# Replacing side chains in a minibinder against an Archaeoglobus 5'-deoxynucleotidase

The binder covers a surface of helices and loops on the 5'-deoxynucleotidase from Archaeoglobus. Methionine, proline, leucine and tyrosine side chains lie there among exposed backbone groups and positively charged arginines and lysines.

Target sequence: MCIIKPMDDVVKFIHEVGSLKLTPRSGWLKLGIRLPESVAEHSFRAAIIAFILALKSGESVEKACKAATAALFHDLHEARTMDLHKIARRYVSCDEEGAREEQLSWMESKPDFSDVEVYVSDADKLELAFQGVEYSQQVSYAIRFAENVELKTDAAKEIYRVLMERKNPVWWR

Starting binder, 80 residues: GKLSDEERLDYLRSVKEIFKRYAQVNPYVPLETIRKIAELYAYDALAFLDTGELLEELDEEEFEQFQRENQALFDEIFGQ

Predicted starting complex, target first:
Amino acid sequence: MCIIKPMDDVVKFIHEVGSLKLTPRSGWLKLGIRLPESVAEHSFRAAIIAFILALKSGESVEKACKAATAALFHDLHEARTMDLHKIARRYVSCDEEGAREEQLSWMESKPDFSDVEVYVSDADKLELAFQGVEYSQQVSYAIRFAENVELKTDAAKEIYRVLMERKNPVWWR
Amino acid sequence: GKLSDEERLDYLRSVKEIFKRYAQVNPYVPLETIRKIAELYAYDALAFLDTGELLEELDEEEFEQFQRENQALFDEIFGQ
Repeated sequence: MCIIKPMDDVVKFIHEVGSLKLTPRSGWLKLGIRLPESVAEHSFRAAIIAFILALKSGESVEKACKAATAALFHDLHEARTMDLHKIARRYVSCDEEGAREEQLSWMESKPDFSDVEVYVSDADKLELAFQGVEYSQQVSYAIRFAENVELKTDAAKEIYRVLMERKNPVWWR
Repeated sequence: GKLSDEERLDYLRSVKEIFKRYAQVNPYVPLETIRKIAELYAYDALAFLDTGELLEELDEEEFEQFQRENQALFDEIFGQ
């Protein structure tokens, strides 16, 4: 018998997801960038990219929607664990899988995203590369975060090639 | 050019504000831990802004020396 969690747990989860708007993508702080993108902003663009990668790879629209959803869920645990980089981990350790499990415990049955994982992984890397190109307009070193990105799908490799040839975030001209 | 102490303090205040807002919505990480993390990220940024090198490229002795050299600034902003 499937047991639906109380609506109270769902409302709490929605509030927890909203806290990602205040969770900084901490890697950008290393470059002195004052208003770094949030994890929520990263996840938004990564989801759009995952959708594009699935479509360009010949997947159905339904599977592309699944890839976008998977990308939205990918970093939700960072509401609890923060986006910790190497040096911060000298002082803080966290159970990322435990955080994911507890955070999603309101769902009777969790979705299986394994068949779109490659699109989520590539989208995560591409989002970083796009952000690196954009931030490089302020801090030239940020381009280093876009360099030498290893991608698996042909769609991602083609998008990346064009991004790095242009290195120009102006889209309105 | 290297940052003046006033420019360093201004950046440290911006980092503190980012993590202060985060702390208001995160019951899972103790406030003292969030503040320590904010200090670590601020150390990364000051090292980069002064030298052009990321802090993670320093060995432990170099990192400890950097911390000592900047402790007074950090205490002013983060210290209790």

All structures and effects on binding described here are computed predictions, not laboratory measurements. Each trial alters the working design, the best one so far, and is compared with it.

## Trial 1: D10E

Q: Suppose D10E is introduced in the binder's first helix. What happens to binding?

A: Predicted binding stays put. Glu10 keeps the salt bridge that Asp10 makes with target Arg34, and its longer chain also rests against that arginine. Losses elsewhere, including the salt bridge from binder Glu56 to target Lys30, may offset the gain. Asp10 stays.

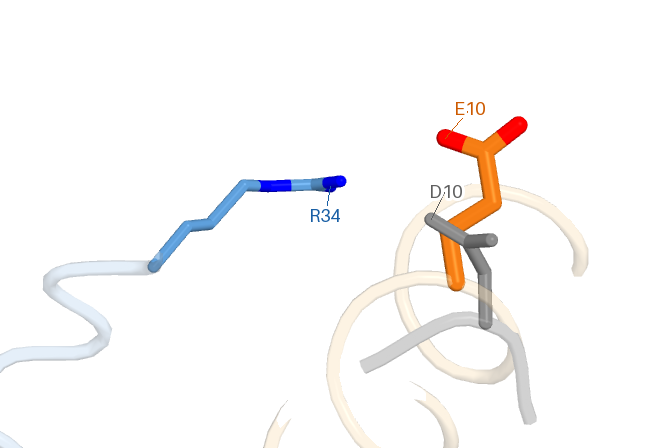
D10E beside target Arg34, with the old side chain gray, the new one orange and the target's residues blue. Only one of the repeated predictions is pictured each time, with dashes for its possible hydrogen bonds; only those that persist from model to model count as bonds in the text.

## Trial 2: Y11Q

Q: Would Y11Q, in the first helix, make the binder better?

A: Probably, yes: predicted binding improves. Tyr11 lies against target Gly32 and Arg34 and hydrogen-bonds to the backbone of target Leu29. Gln11 engages only Arg34, adding a hydrogen bond to the packing. A flexible amide may suit this charged neighbour better than a bulky ring does. Y11Q joins the working design.

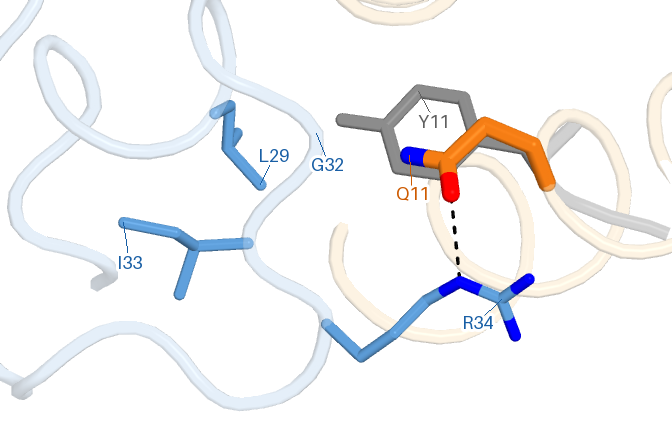
Y11Q with target Leu29, Gly32, Ile33 and Arg34.

## Trial 3: Y28G

Q: Weaker or stronger: the binder with Y28G, in the loop after the first helix?

A: Weaker, by prediction. Tyr28 lies along target Arg80 and hydrogen-bonds to it, whereas Gly28 makes no lasting contact. Glycine removes the packing surface and may also loosen the loop. Tyr28 stays.

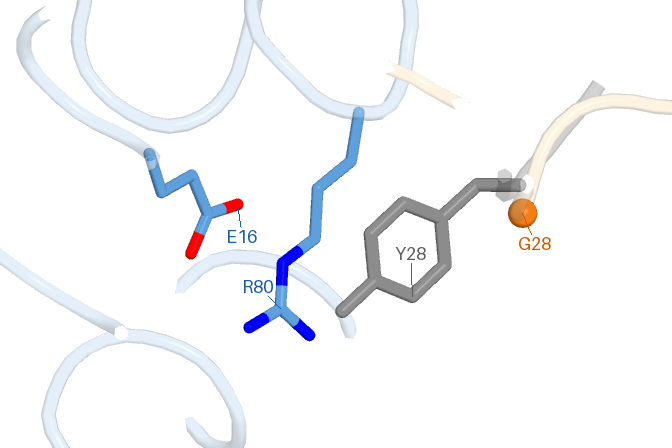
Y28G with target Glu16 and Arg80.

## Trial 4: F19V, N26I, Y28E and I37L

Q: Would F19V, N26I, Y28E and I37L together change how the working design binds?

A: Yes, it is predicted to bind far more weakly. Beforehand, binder Phe19 and Ile37 meet target Met82 from the first and second helices, while loop residues Asn26 and Tyr28 lie by target Arg80. The variant cannot be placed reliably on the target, so its contacts are unknown and no single replacement can be blamed. All four are dropped.

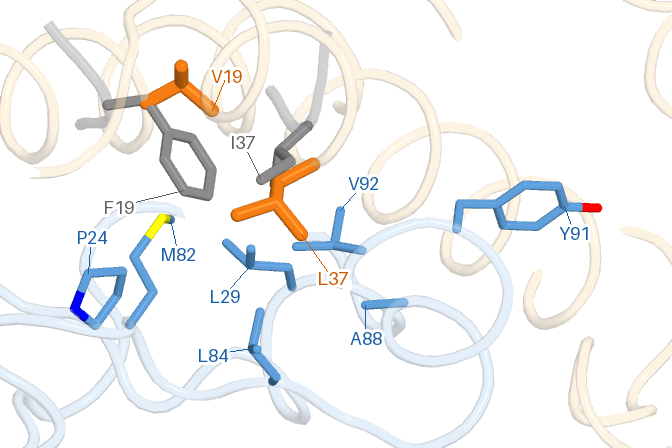
I37L and F19V with target residues including Pro24, Leu29, Met82 and Val92.

## Trial 5: N26D

Q: What happens to binding if N26D is introduced in that loop?

A: Predicted binding decreases sharply. Asn26 only grazes target Ala79, Arg80 and Met82, yet the Asp26 variant finds no dependable placement. In the starting design, Asn26 hydrogen-bonds to the backbone of target Ala79. Aspartate lacks the amide's hydrogen-bond donor, and its charge may be unwelcome near backbone carbonyls. Asn26 stays.

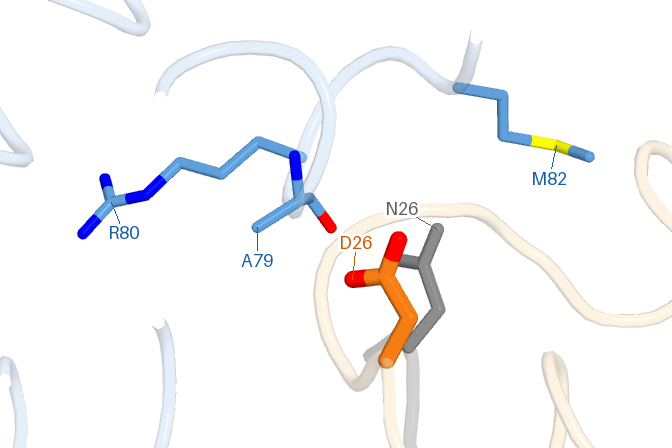
N26D with target Ala79, Arg80 and Met82.

## Trial 6: L54K

Q: Would L54K, in the loop after the second helix, improve the binder?

A: Probably not; it looks worse in the prediction. Leu54 rests against target Tyr141, while Lys54 merely brushes that ring and target Lys30. Binder Phe48 also loses target Val139. A positive charge seems a poor substitute for hydrophobic packing, especially beside another lysine. Leu54 stays.

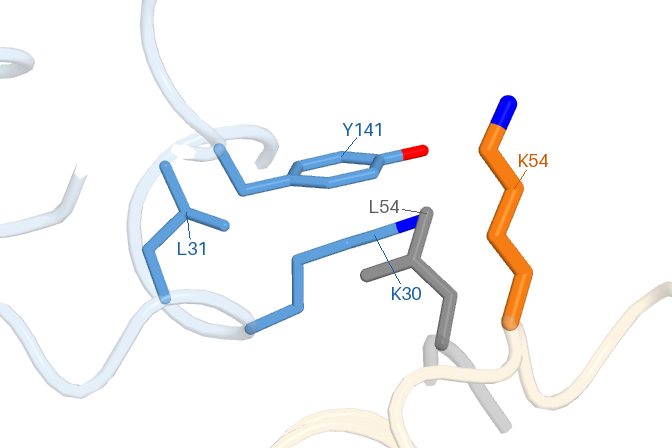
L54K with target Lys30, Leu31 and Tyr141.

## Trial 7: F48N

Q: Is binding weaker or stronger with F48N, in the second helix?

A: Weaker, as modelled. Phe48 covers a hydrophobic patch formed by target Leu31, Val139 and Tyr141. The small, polar Asn48 only skims target Lys30, probably leaving that patch exposed. Phe48 stays.

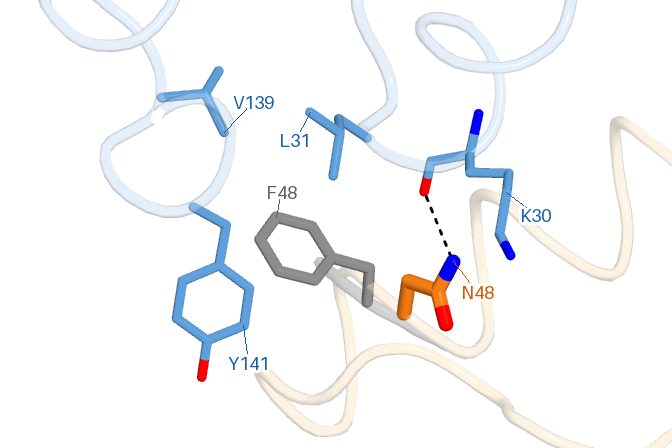
F48N with target Lys30, Leu31, Val139 and Tyr141.

## Trial 8: Y22E

Q: With Y22E in the first helix, would the binder bind any differently from the working design?

A: No, essentially no differently in the prediction. Glu22 keeps Tyr22's contacts with target Thr23 and Met82 and adds a hydrogen bond to Thr23. The ring appears dispensable, while the new bond may only repay the cost of drawing a charge out of water. Y22E is not kept.

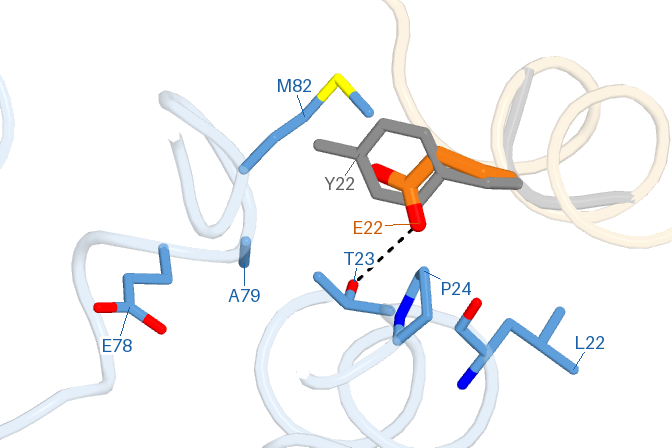
Y22E with target residues including Thr23, Glu78 and Met82.

## Trial 9: V29P

Q: Suppose V29P goes into the loop between the first two helices. What happens to binding?

A: Computed binding falls steeply. Val29 sits against target Met82, but the Pro29 variant has no trustworthy bound arrangement from which to read contacts. Proline restricts the backbone and removes its amide hydrogen, so it may distort the loop carrying binder Asn26 and Tyr28. Val29 stays.

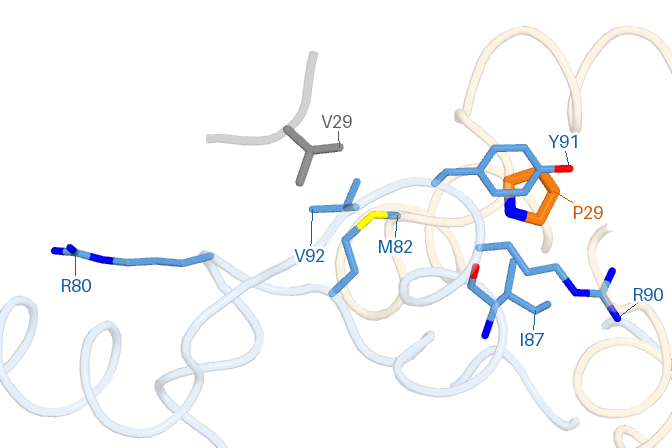
V29P laid onto the earlier design's pose, with target residues including Arg80, Met82 and Val92.

## Trial 10: Q11T, Y28F, T33S and L40A

Q: Would Q11T, Y28F, T33S and L40A together make a better binder?

A: Probably not; predicted binding looks unchanged. Thr11 still hydrogen-bonds to target Arg34 but loses Gln11's packing, while Phe28 keeps Tyr28's packing against target Arg80 without the hydrogen bond. In the second helix, the smaller Ser33 loosens contact with target Tyr91 and Val92, as Ala40 does with target Ile87. Binder Ile37 gains target Ala88 and Tyr91, so gains and losses may cancel. None of the four is kept.

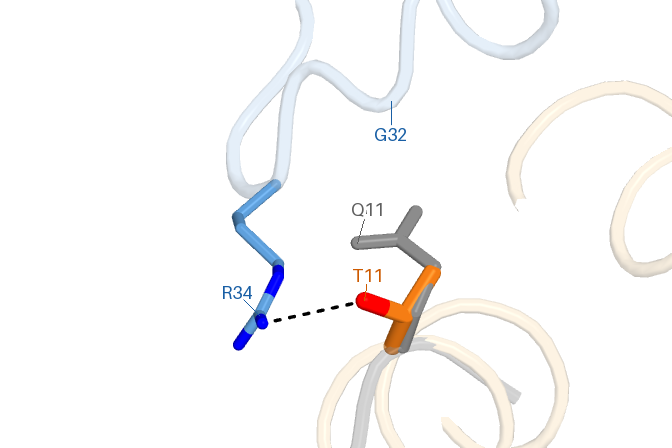
Q11T with target Gly32 and Arg34.

## Trial 11: F48I

Q: Weaker or stronger: the binder with F48I?

A: Weaker, the prediction says. Ile48 retains Phe48's contacts with target Leu31 and Tyr141 but misses Val139, and binder Tyr28 loses its hydrogen bond to target Arg80. Together with F48N, this suggests that the patch needs a ring's breadth as well as hydrophobicity. Phe48 stays.

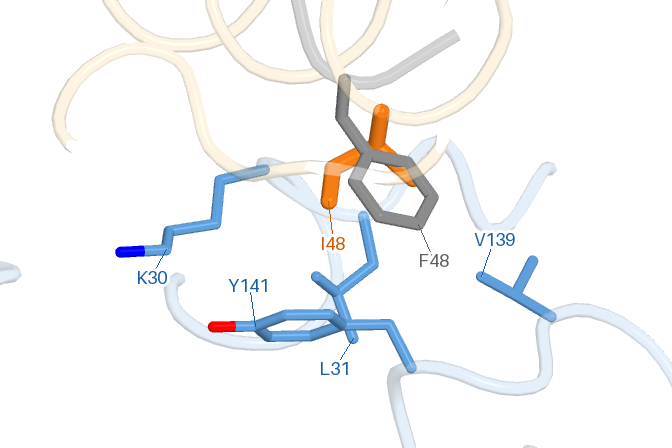
F48I with target Lys30, Leu31, Val139 and Tyr141.

## Trial 12: F19I

Q: Would F19I, in the first helix, alter how the working design holds the target?

A: Yes, it is expected to hold more weakly. Phe19 spans target Pro24, Leu29 and Met82, whereas Ile19 loses Leu29 and scarcely reaches the other two. New contacts from the binder's second helix apparently cannot make up for the shorter side chain. Phe19 stays.

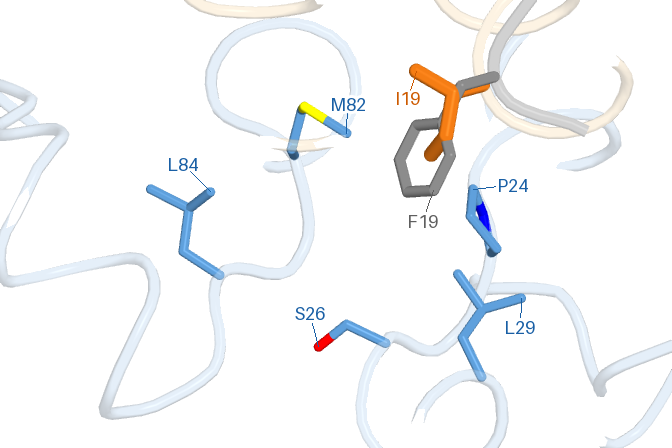
F19I with target Pro24, Ser26, Leu29, Met82 and Leu84.

## Trial 13: I37M

Q: If I37M is introduced in the second helix, what happens to binding?

A: Modelled binding holds steady. Ile37 contacts target Met82, and the longer Met37 also reaches target Leu84 and His85. The wider contact brings no clear benefit, perhaps because holding a flexible methionine still has its own cost. Ile37 stays.

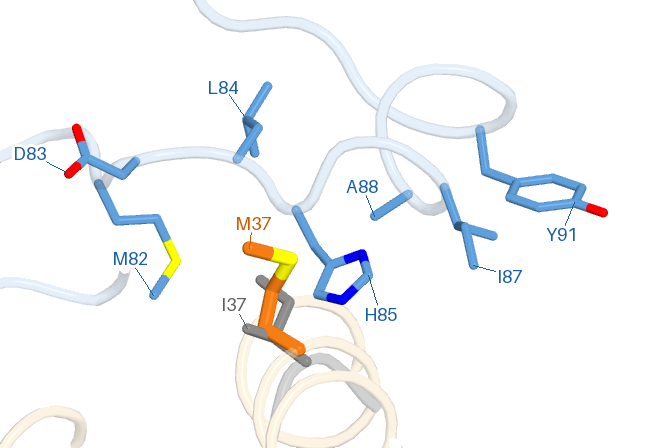
I37M with target residues including Met82, Leu84 and His85.

## Trial 14: R21A, Y22T, V25I and Y28K

Q: Would combining R21A, Y22T, V25I and Y28K make the binder better?

A: Probably not; the prediction looks far worse. In the working design's first helix, Arg21 brushes target Leu22, Tyr22 meets target Thr23 and Met82, and Val25 meets target Ser19 and Leu22. The variant has no reliable placement. Lys28 might be repelled by target Arg80, the partner of Tyr28, but the trial cannot separate the four replacements. All are dropped.

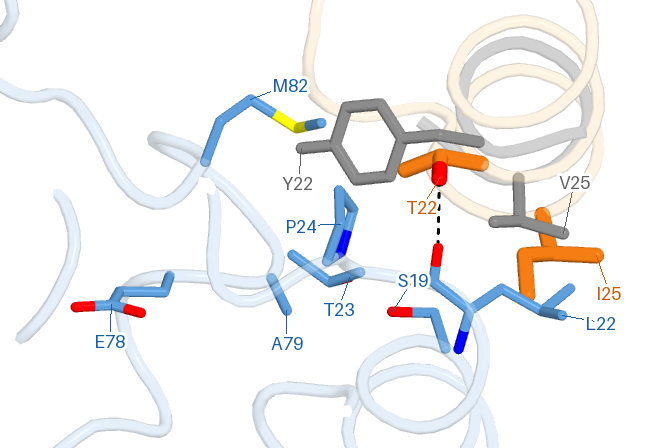
Y22T and V25I with target residues including Ser19, Leu22, Thr23 and Met82.

## Trial 15: Y22A

Q: Does Y22A make binding weaker or stronger?

A: Far stronger, by prediction. Binder Tyr22 presses against target Thr23 and Met82, while Ala22 only grazes target Leu22, Pro24 and Met82. The gains come elsewhere: binder Asn26 hydrogen-bonds to the backbone of target Arg80, Val29 reaches target Val92, and Ile34 takes over from Ile37 against target Met82. A small side chain may let the neighbouring loop settle in a way that neither tyrosine nor glutamate allows. Y22A joins the working design.

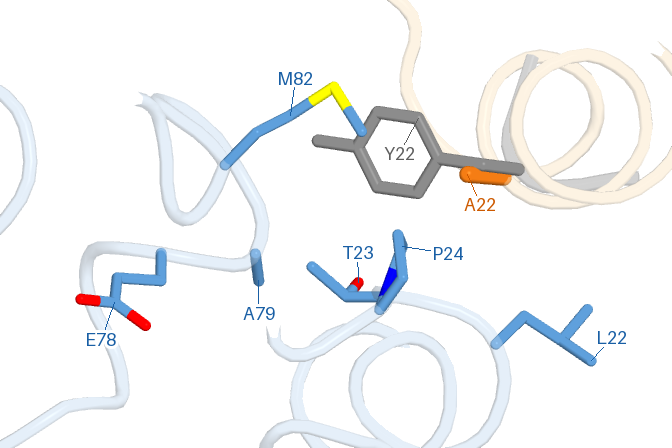
Y22A with target residues including Leu22, Thr23, Pro24 and Met82.

## Trial 16: V29I, P30S, D44A and E62A

Q: Would a binder with V29I, P30S, D44A and E62A bind any differently from the working design?

A: Yes, more strongly, as computed. The replaced residues' own contacts do not explain why. Ile29 meets target Met82 and Val92 as Val29 does, Ala44 meets target Lys30 as Asp44 does, and binder positions 30 and 62 have no steady contact before or after.

Elsewhere, binder Leu55 gains a backbone hydrogen bond to target Lys30, Leu58 meets target Ile87, and Glu60 in the third helix forms a salt bridge with target Arg90. These may outweigh some lost packing, including that of binder Tyr41 against target His85. No single replacement can take the credit, and all four are carried forward.

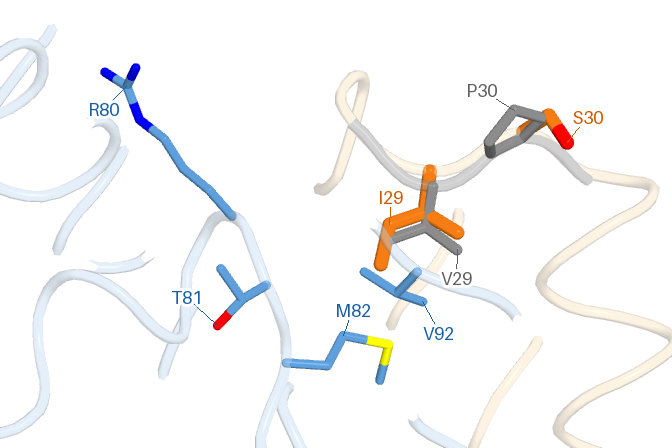
V29I and P30S with target Arg80, Thr81, Met82 and Val92.

## Trial 17: I34M

Q: Suppose I34M is introduced in the second helix. What happens to binding?

A: Predicted binding stays about level. Met34 settles against target Met82, which Ile34 only skims, but binder Leu55 loses its backbone hydrogen bond to target Lys30. The two effects may balance. Ile34 stays.

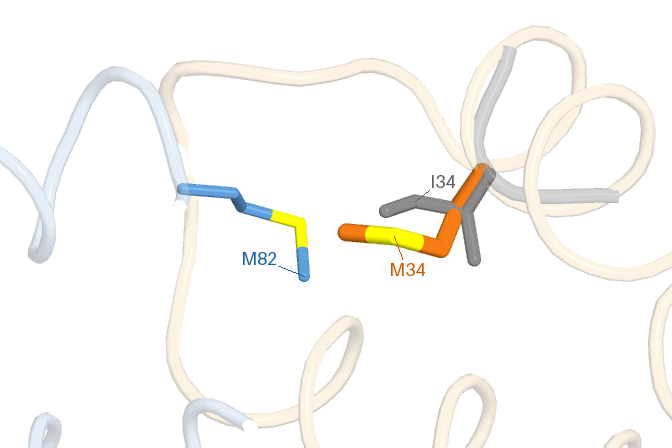
I34M with target Met82.

## The resulting design

The best design overall comes from trial 16. It carries Y11Q, Y22A, V29I, P30S, D44A and E62A, has a confidently modelled interface, and is predicted to bind far better than the starting binder.

Final sequence: GKLSDEERLDQLRSVKEIFKRAAQVNPYISLETIRKIAELYAYAALAFLDTGELLEELDEEAFEQFQRENQALFDEIFGQ

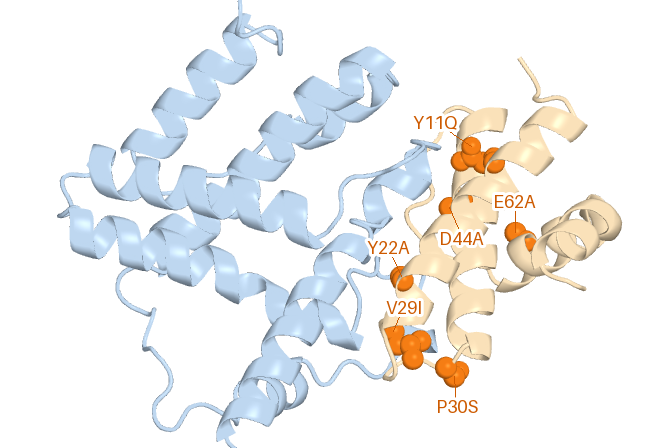
The whole final complex, with the target pale blue, the binder pale orange and side chains that differ from the start as orange spheres.

## What this target wants from a binder

The predictions favor broad aromatic side chains on two hydrophobic patches: binder Phe19 on target Pro24, Leu29 and Met82, and binder Phe48 on target Leu31, Val139 and Tyr141, with the binder's nonpolar Leu54 alongside. Binder Tyr41 also has extensive contacts, including a hydrogen bond to target Ser26, though no trial tests it.

In the binder's first loop, they favor a neutral amide at 26 for the backbone of target Ala79 and Arg80, a ring at 28 against target Arg80, and valine or isoleucine at 29 against target Met82 and Val92. In the first helix, they favor a small alanine at 22 and a polar glutamine at 11, facing target Arg34.

They disfavor shrinking either phenylalanine, even to isoleucine, and placing aspartate at binder position 26, glycine at 28, proline at 29 or lysine at 54. Longer side chains at 10, 34 and 37 add contact without a clear predicted gain, while the largest predicted improvement comes from trimming a side chain at the interface.